Mutating a nanobody against a DUF721 domain-containing protein

The site on this Bacteroidota DUF721 domain-containing protein poses a mixed chemical problem. Its helices place isoleucines and leucines beside glutamates, lysines and arginine, so a binder has to cover nonpolar surface without stranding charges. The structures and binding effects described here were computed, and none was measured.

Target sequence: MRKSYPQSIDQVVNEYLKALKIDKKLLEIRTANRWDEIIGKKIANATTKIYVEKQKLYVFISSPVIKQELFIIKDGIIKRFNELAGEQLINDIIFK

Starting nanobody sequence: QVQLVESGGGLVQTGGSLRLSCAASGRTFSLYSMGWFRQAPGKEREFVSSINSDDGSTFYANSVKGRFTISRDNAKNTVYLQMNSLKAEDTAVYYCAATLLPLGGIARPEDYHYWGQGTQVTVSS

Predicted structure:
């Protein structure tokens, strides 16, 4: 990124915030891609979709029985997700 | 949704052996990682052994390594703790515990969501 004239403070701050947002999104994706390490291979195989949005982990589970069991241990899953990420990346899980 | 009932405790001489069983209810037993904890009077509940649901890997507290063996039988919904070469310091109430979370080593009580009522093991010298 090369600029040949002075930028406003708003422009510099906005570019910095975009870079921070991209880095956070990459961390979210990398952490979500390690779902099997958090929950184990059996349950990871029942997971059809997983992503982070607005500090919530959205987990799509094909089995209603497994979904119910995961809801009971939600707080433990949140703790492991954030430990793996190295920061407080999520504060809730939405099971779909 | 899992109910756990321990059995097999009792009085045994130093150097003796005991096999604890933990019967689990429910169709989802094979999804659960299982653990054994123990608590002596006036002490905190401590980790003894665990077995992972996904790969069957096992972990042991240093104090029991080489003497205790954890195993599971998914067809019978049961986990076992074979305790050999028992010592007086093994005297405690032994608890079976279950979690859906995989265990990478020595686990803490807060990693487990279902607990049995416990079975007493007393080792006389």

Numbering is sequential along each chain rather than by an antibody scheme. Mutations always refer to the nanobody, and each candidate was made from and compared with the current lead, initially the starting design.

1. Y32→R + L103→S was predicted to bind worse. CDR1's Y32 had hydrogen-bonded to target E69, while CDR3's L103 only grazed target R80. Arginine could in principle pair with glutamate, but no reliable pose emerged to show either new residue's role.

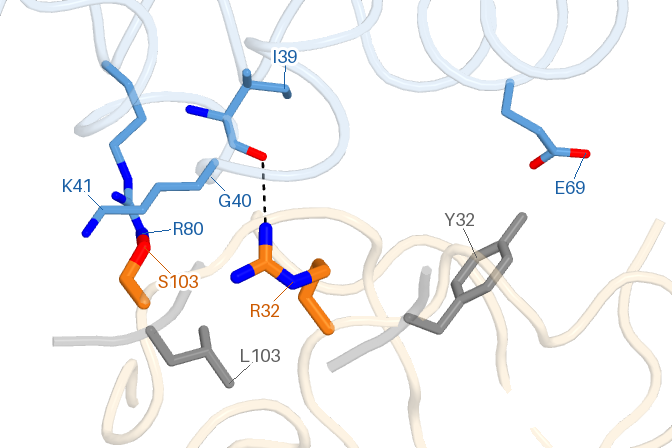
Y32→R + L103→S with target E69 and R80; in the close-ups, old side chains are gray, new ones orange and target residues blue. Dashes in these pictures mark polar contacts in a single prediction; only those that persist from model to model count as bonds in the text.

2. With L100→M + P102→L, both in CDR3, predicted affinity increased. M100 still lay against target I43 and E69 but left I73. L102 kept the hydrogen bond from its backbone to target R80 and added one to the I38 backbone. Proline lacks an amide hydrogen to donate, so replacing it may have helped. This candidate became the current lead.

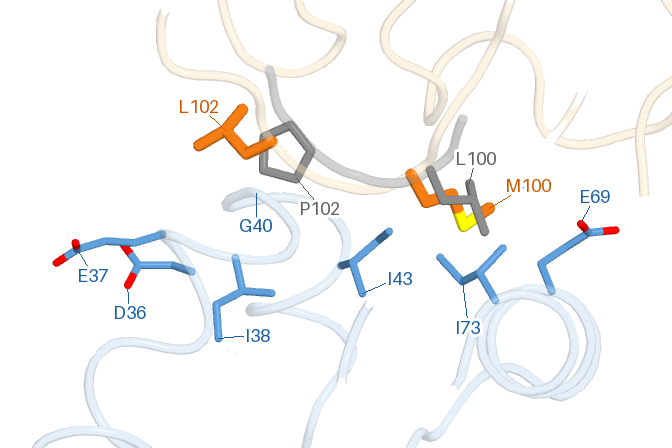
L100→M + P102→L with target E37, I38, G40, I43, E69 and I73.

3. L101→W + R108→Y, in CDR3, was expected to reduce affinity. L101 had rested on target G76, I77 and R80, and R108 had formed a salt bridge with target E83, despite the nearby positive K79. Tyrosine cannot make that ion pair, although no dependable pose was found to confirm the cause.

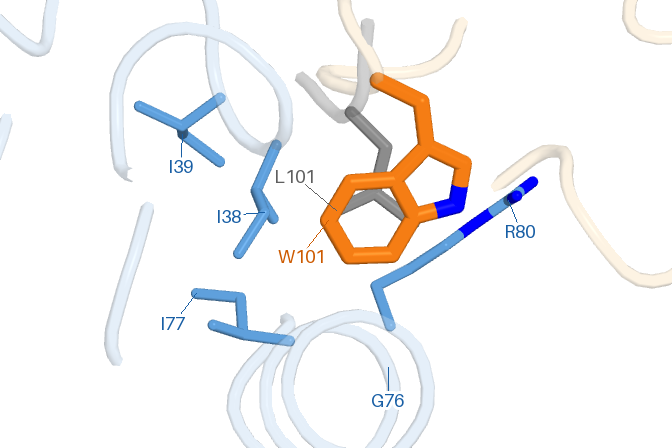
L101→W with target G76, I77 and R80.

4. L102→P + Y114→S was predicted to bind more weakly. Restoring proline removed a backbone donor, and serine was probably too short to replace the hydrogen bond from Y114, at the end of CDR3, to target E69. The pose was uncertain, leaving either explanation open.

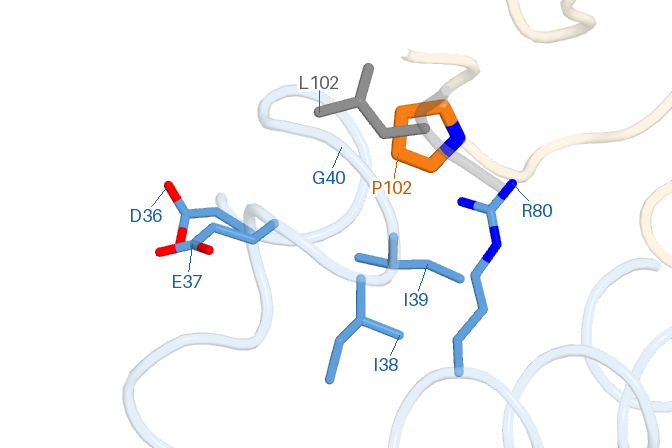
L102→P with target E37, I38, G40 and R80.

5. S53→R + Y114→F left predicted affinity about the same. In CDR2, R53 reached the backbone of target I39 and lay against I43. F114, lacking a hydroxyl, traded the hydrogen bond to target E69 for nonpolar contact with I72 and I73. Gains and losses may have balanced, and the current lead stayed.

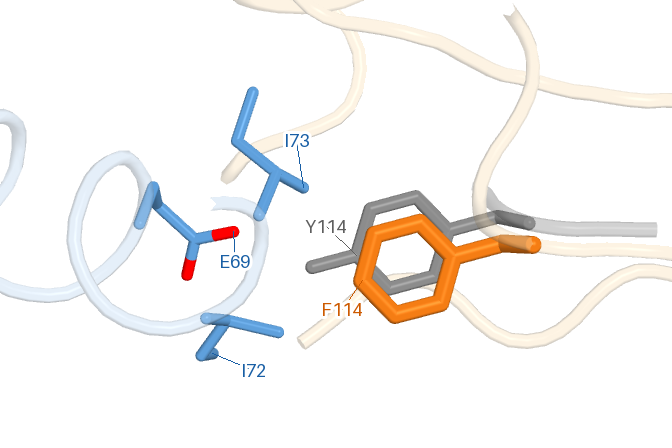
Y114→F with target E69, I72 and I73.

6. M100→W + L103→I was predicted to be tolerated, without improvement. W100 retained target I43 and E69 and reached I66, which the nanobody's L31 no longer touched. I103, like leucine, only brushed target R80. Position 100 apparently had room for a large hydrophobic ring, but the pair was not kept.

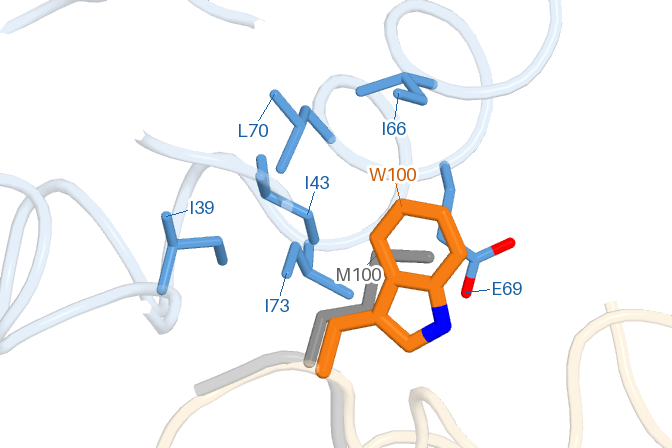
M100→W with target I43, I66 and E69.

7. Predicted affinity fell sharply with M100→E + H113→V. M100 had covered target I43 and E69, and CDR3's H113 had leaned on target I73. No trustworthy pose resulted, but a carboxylate between isoleucines and another glutamate would plausibly suffer both dehydration and repulsion.

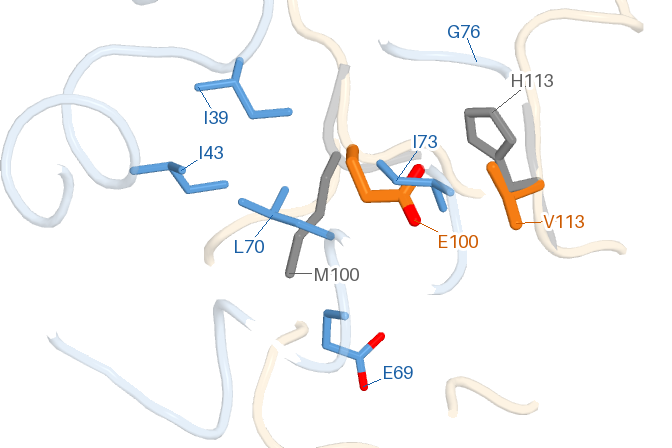
M100→E + H113→V laid onto the earlier design's pose, with target I43, E69 and I73.

8. L101→W + L102→Q was predicted to bind about as well as the current lead, which was retained. W101 spread farther, onto target I39 and I73, while Q102 lost the backbone hydrogen bonds and merely skimmed target G40. Since tryptophan could fit here, R108→Y became the likelier suspect in candidate 3.

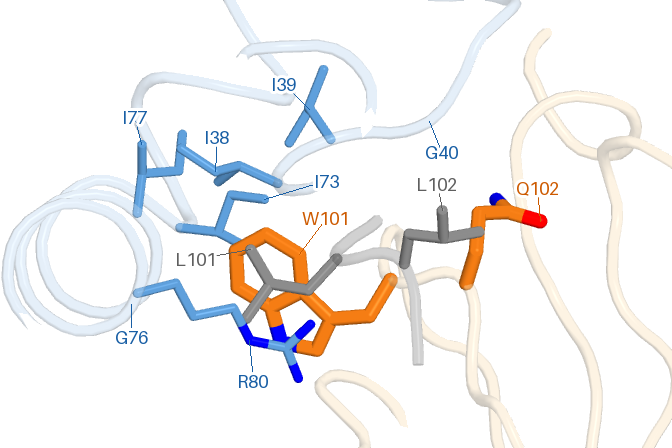
L101→W + L102→Q with target I39, G40, I73, G76 and R80.

9. L101→P + R108→K was predicted to be damaging. P101 touched target I39 and G40 instead of G76, I77 and R80, and the neighboring L102 lost contacts. K108 kept the positive charge but not the salt bridge to target E83, suggesting that arginine's reach and shape mattered.

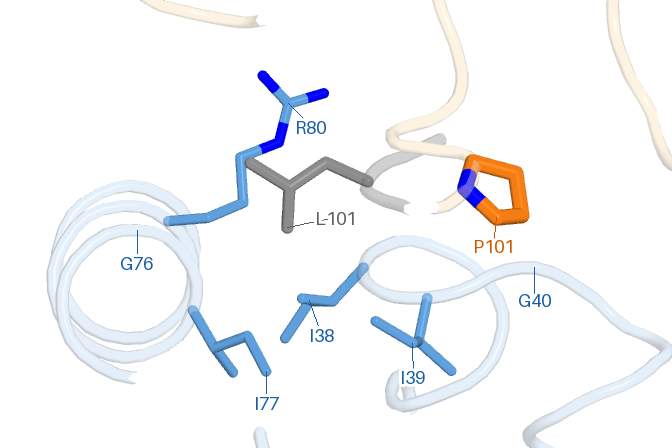
L101→P with target I39, G40, G76, I77 and R80.

10. For D54→Y + E110→W, predicted affinity decreased. CDR2's D54 had nestled against target G40 and K41 and hydrogen-bonded to the K41 backbone; tyrosine kept only the packing on K41. CDR3's W110 settled against target K79. Removing acidic groups near lysines may have cost more than the rings supplied.

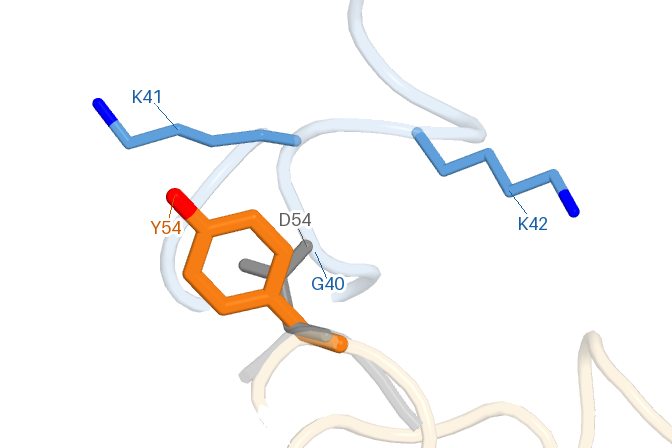
D54→Y with target G40, K41 and K42.

11. S33→N + M100→L was expected to enhance affinity. The restored L100 added target L70 and I73 to I43 and E69, suggesting that branched leucine filled this patch better than methionine. Position 33 in CDR1 had no persistent target contact before or after, though an indirect effect remained possible. Both mutations entered the current lead.

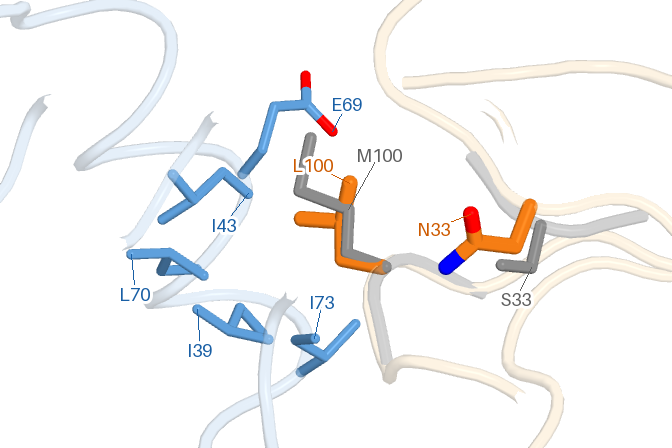
S33→N + M100→L with target I43, E69, L70 and I73.

12. L100→S + L101→I was predicted to bind far worse. The two leucines had covered a stretch including target I43, L70, I73 and I77. Small, polar serine would probably leave part of it bare, but the complex could not be modelled reliably and the mutations' effects were not separable.

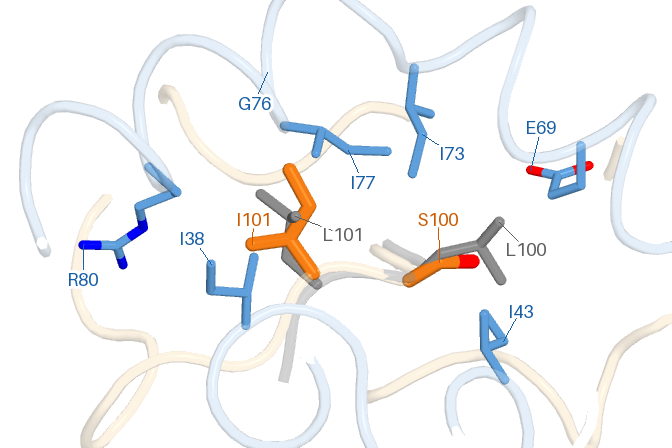
L100→S + L101→I with target I43, I73, G76 and I77.

13. L101→I + I106→L was predicted to bind much more tightly and became the current lead. I101 held target I73, G76 and R80 but released I77, while CDR3's position 106 still made no lasting contact. The nanobody's L102 lost several contacts, but L103 gained backbone hydrogen bonds to the target's E37 and I38 backbone. The pair may have reshaped the loop favorably. This also pointed toward L100→S as the problem in candidate 12.

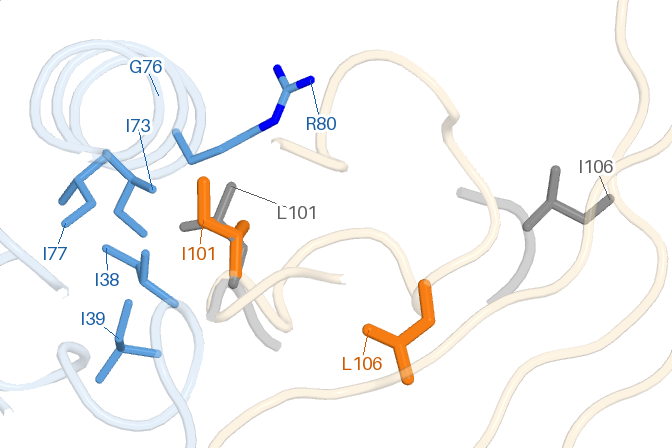
L101→I + I106→L with target I38, I73, G76, I77 and R80.

14. Y32→K + S53→G was expected to reduce affinity greatly. Y32 had both packed against and hydrogen-bonded to target E69, and the S53 backbone had bonded to target K42. No credible pose was obtained. As in candidate 1, a positive charge may have been a poor substitute for the ring, and glycine may have loosened CDR2.

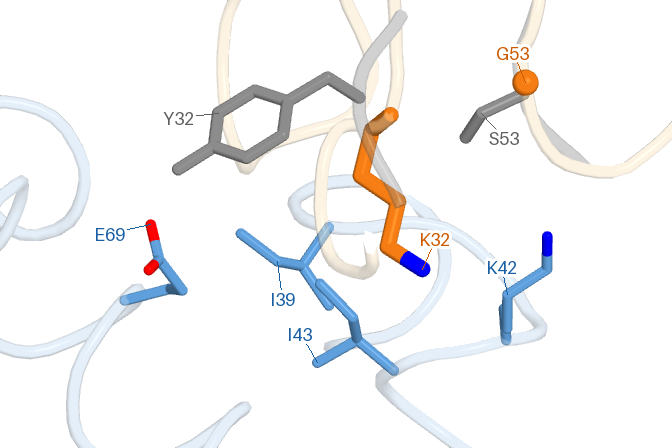
Y32→K + S53→G laid onto the earlier design's pose, with target K42 and E69.

15. Predicted affinity dropped steeply with L100→Q + E110→T. Q100 still touched target I43 and I73 and even hydrogen-bonded to E69, but it put a polar amide on nonpolar surface. T110 lost the salt bridge that E110 had formed with target R80 in the current lead. Either cost could have outweighed the new bond.

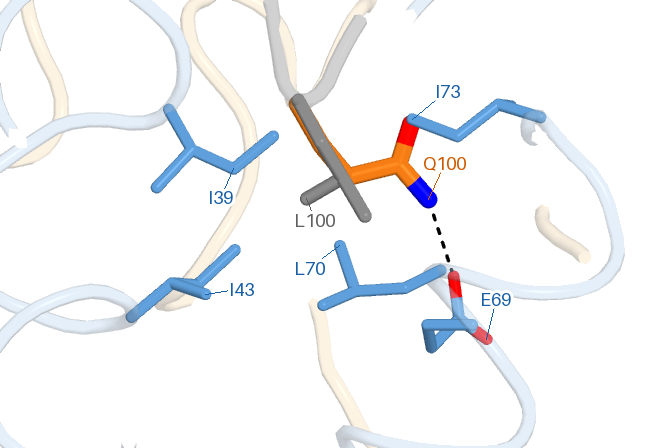
L100→Q with target I43, E69 and I73.

16. L100→R + I101→L was predicted to be severely damaging. R100 hydrogen-bonded to the target I39 backbone but brought a charge against I43 and I73. L101 regained target I77 and left I73, while the nanobody's S30, D54 and L103 each lost hydrogen bonding to the target backbone or K42. Both the charge and the partial reversal of candidate 13 could have contributed.

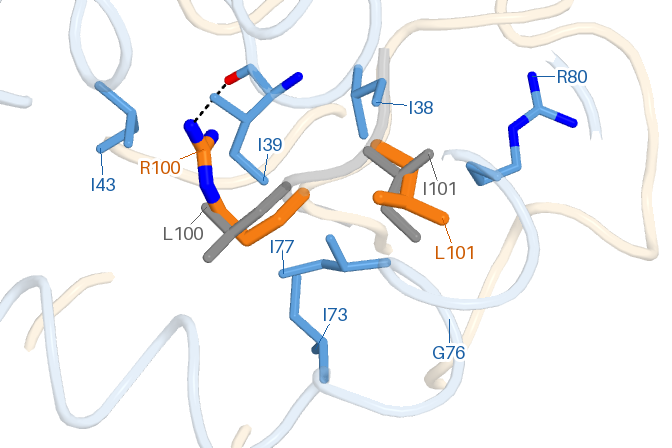
L100→R + I101→L with target I39, I43, I73 and I77.

17. Y32→P + E110→M was predicted to bind much more weakly. Proline could not reproduce tyrosine's hydrogen bond to target E69, nor methionine the salt bridge to target R80. With no convincing pose, their shares of the loss remained unknown.

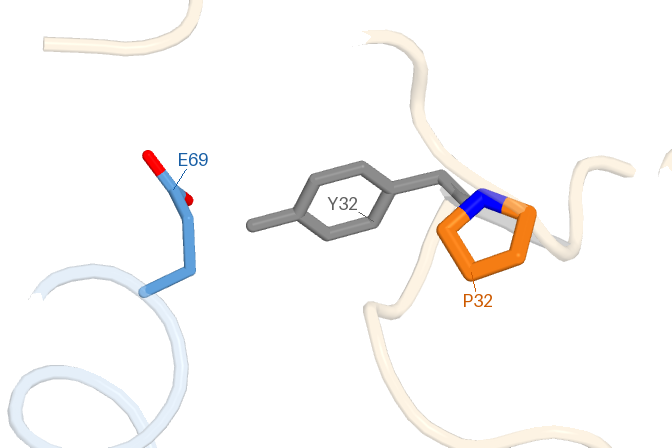
Y32→P laid onto the earlier design's pose, with target E69.

Candidate 13 was the best design overall, carrying S33→N + L101→I + P102→L + I106→L. It was predicted to bind far better than the start, with a confidently modelled interface.

Final nanobody sequence: QVQLVESGGGLVQTGGSLRLSCAASGRTFSLYNMGWFRQAPGKEREFVSSINSDDGSTFYANSVKGRFTISRDNAKNTVYLQMNSLKAEDTAVYYCAATLILLGGLARPEDYHYWGQGTQVTVSS

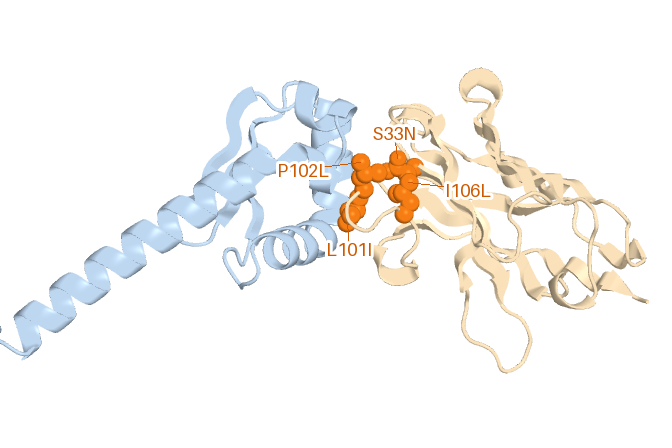
The whole final complex, with the target pale blue, the nanobody pale orange and side chains that differ from the start as orange spheres.

The predictions favor a hydrophobic CDR3 center: leucine at nanobody position 100 against target I43 and I73, and isoleucine at 101, paired with L106, against target I73, G76 and R80. Beside it, they favor leucines at 102 and 103, whose backbone hydrogen-bonds to the target's backbone around E37 and I38.

Around that center, they favor the nanobody's Y32 on target E69, D54 beside target K41 and K42, R108 paired with target E83, and acidic E110 and D111 against target R80. They argue against polar or charged residues at 100, proline at 101 or 102, replacing Y32, and giving up the charged side chains at 54, 108 and 110. Because mutations always came in pairs, these preferences remain inferences.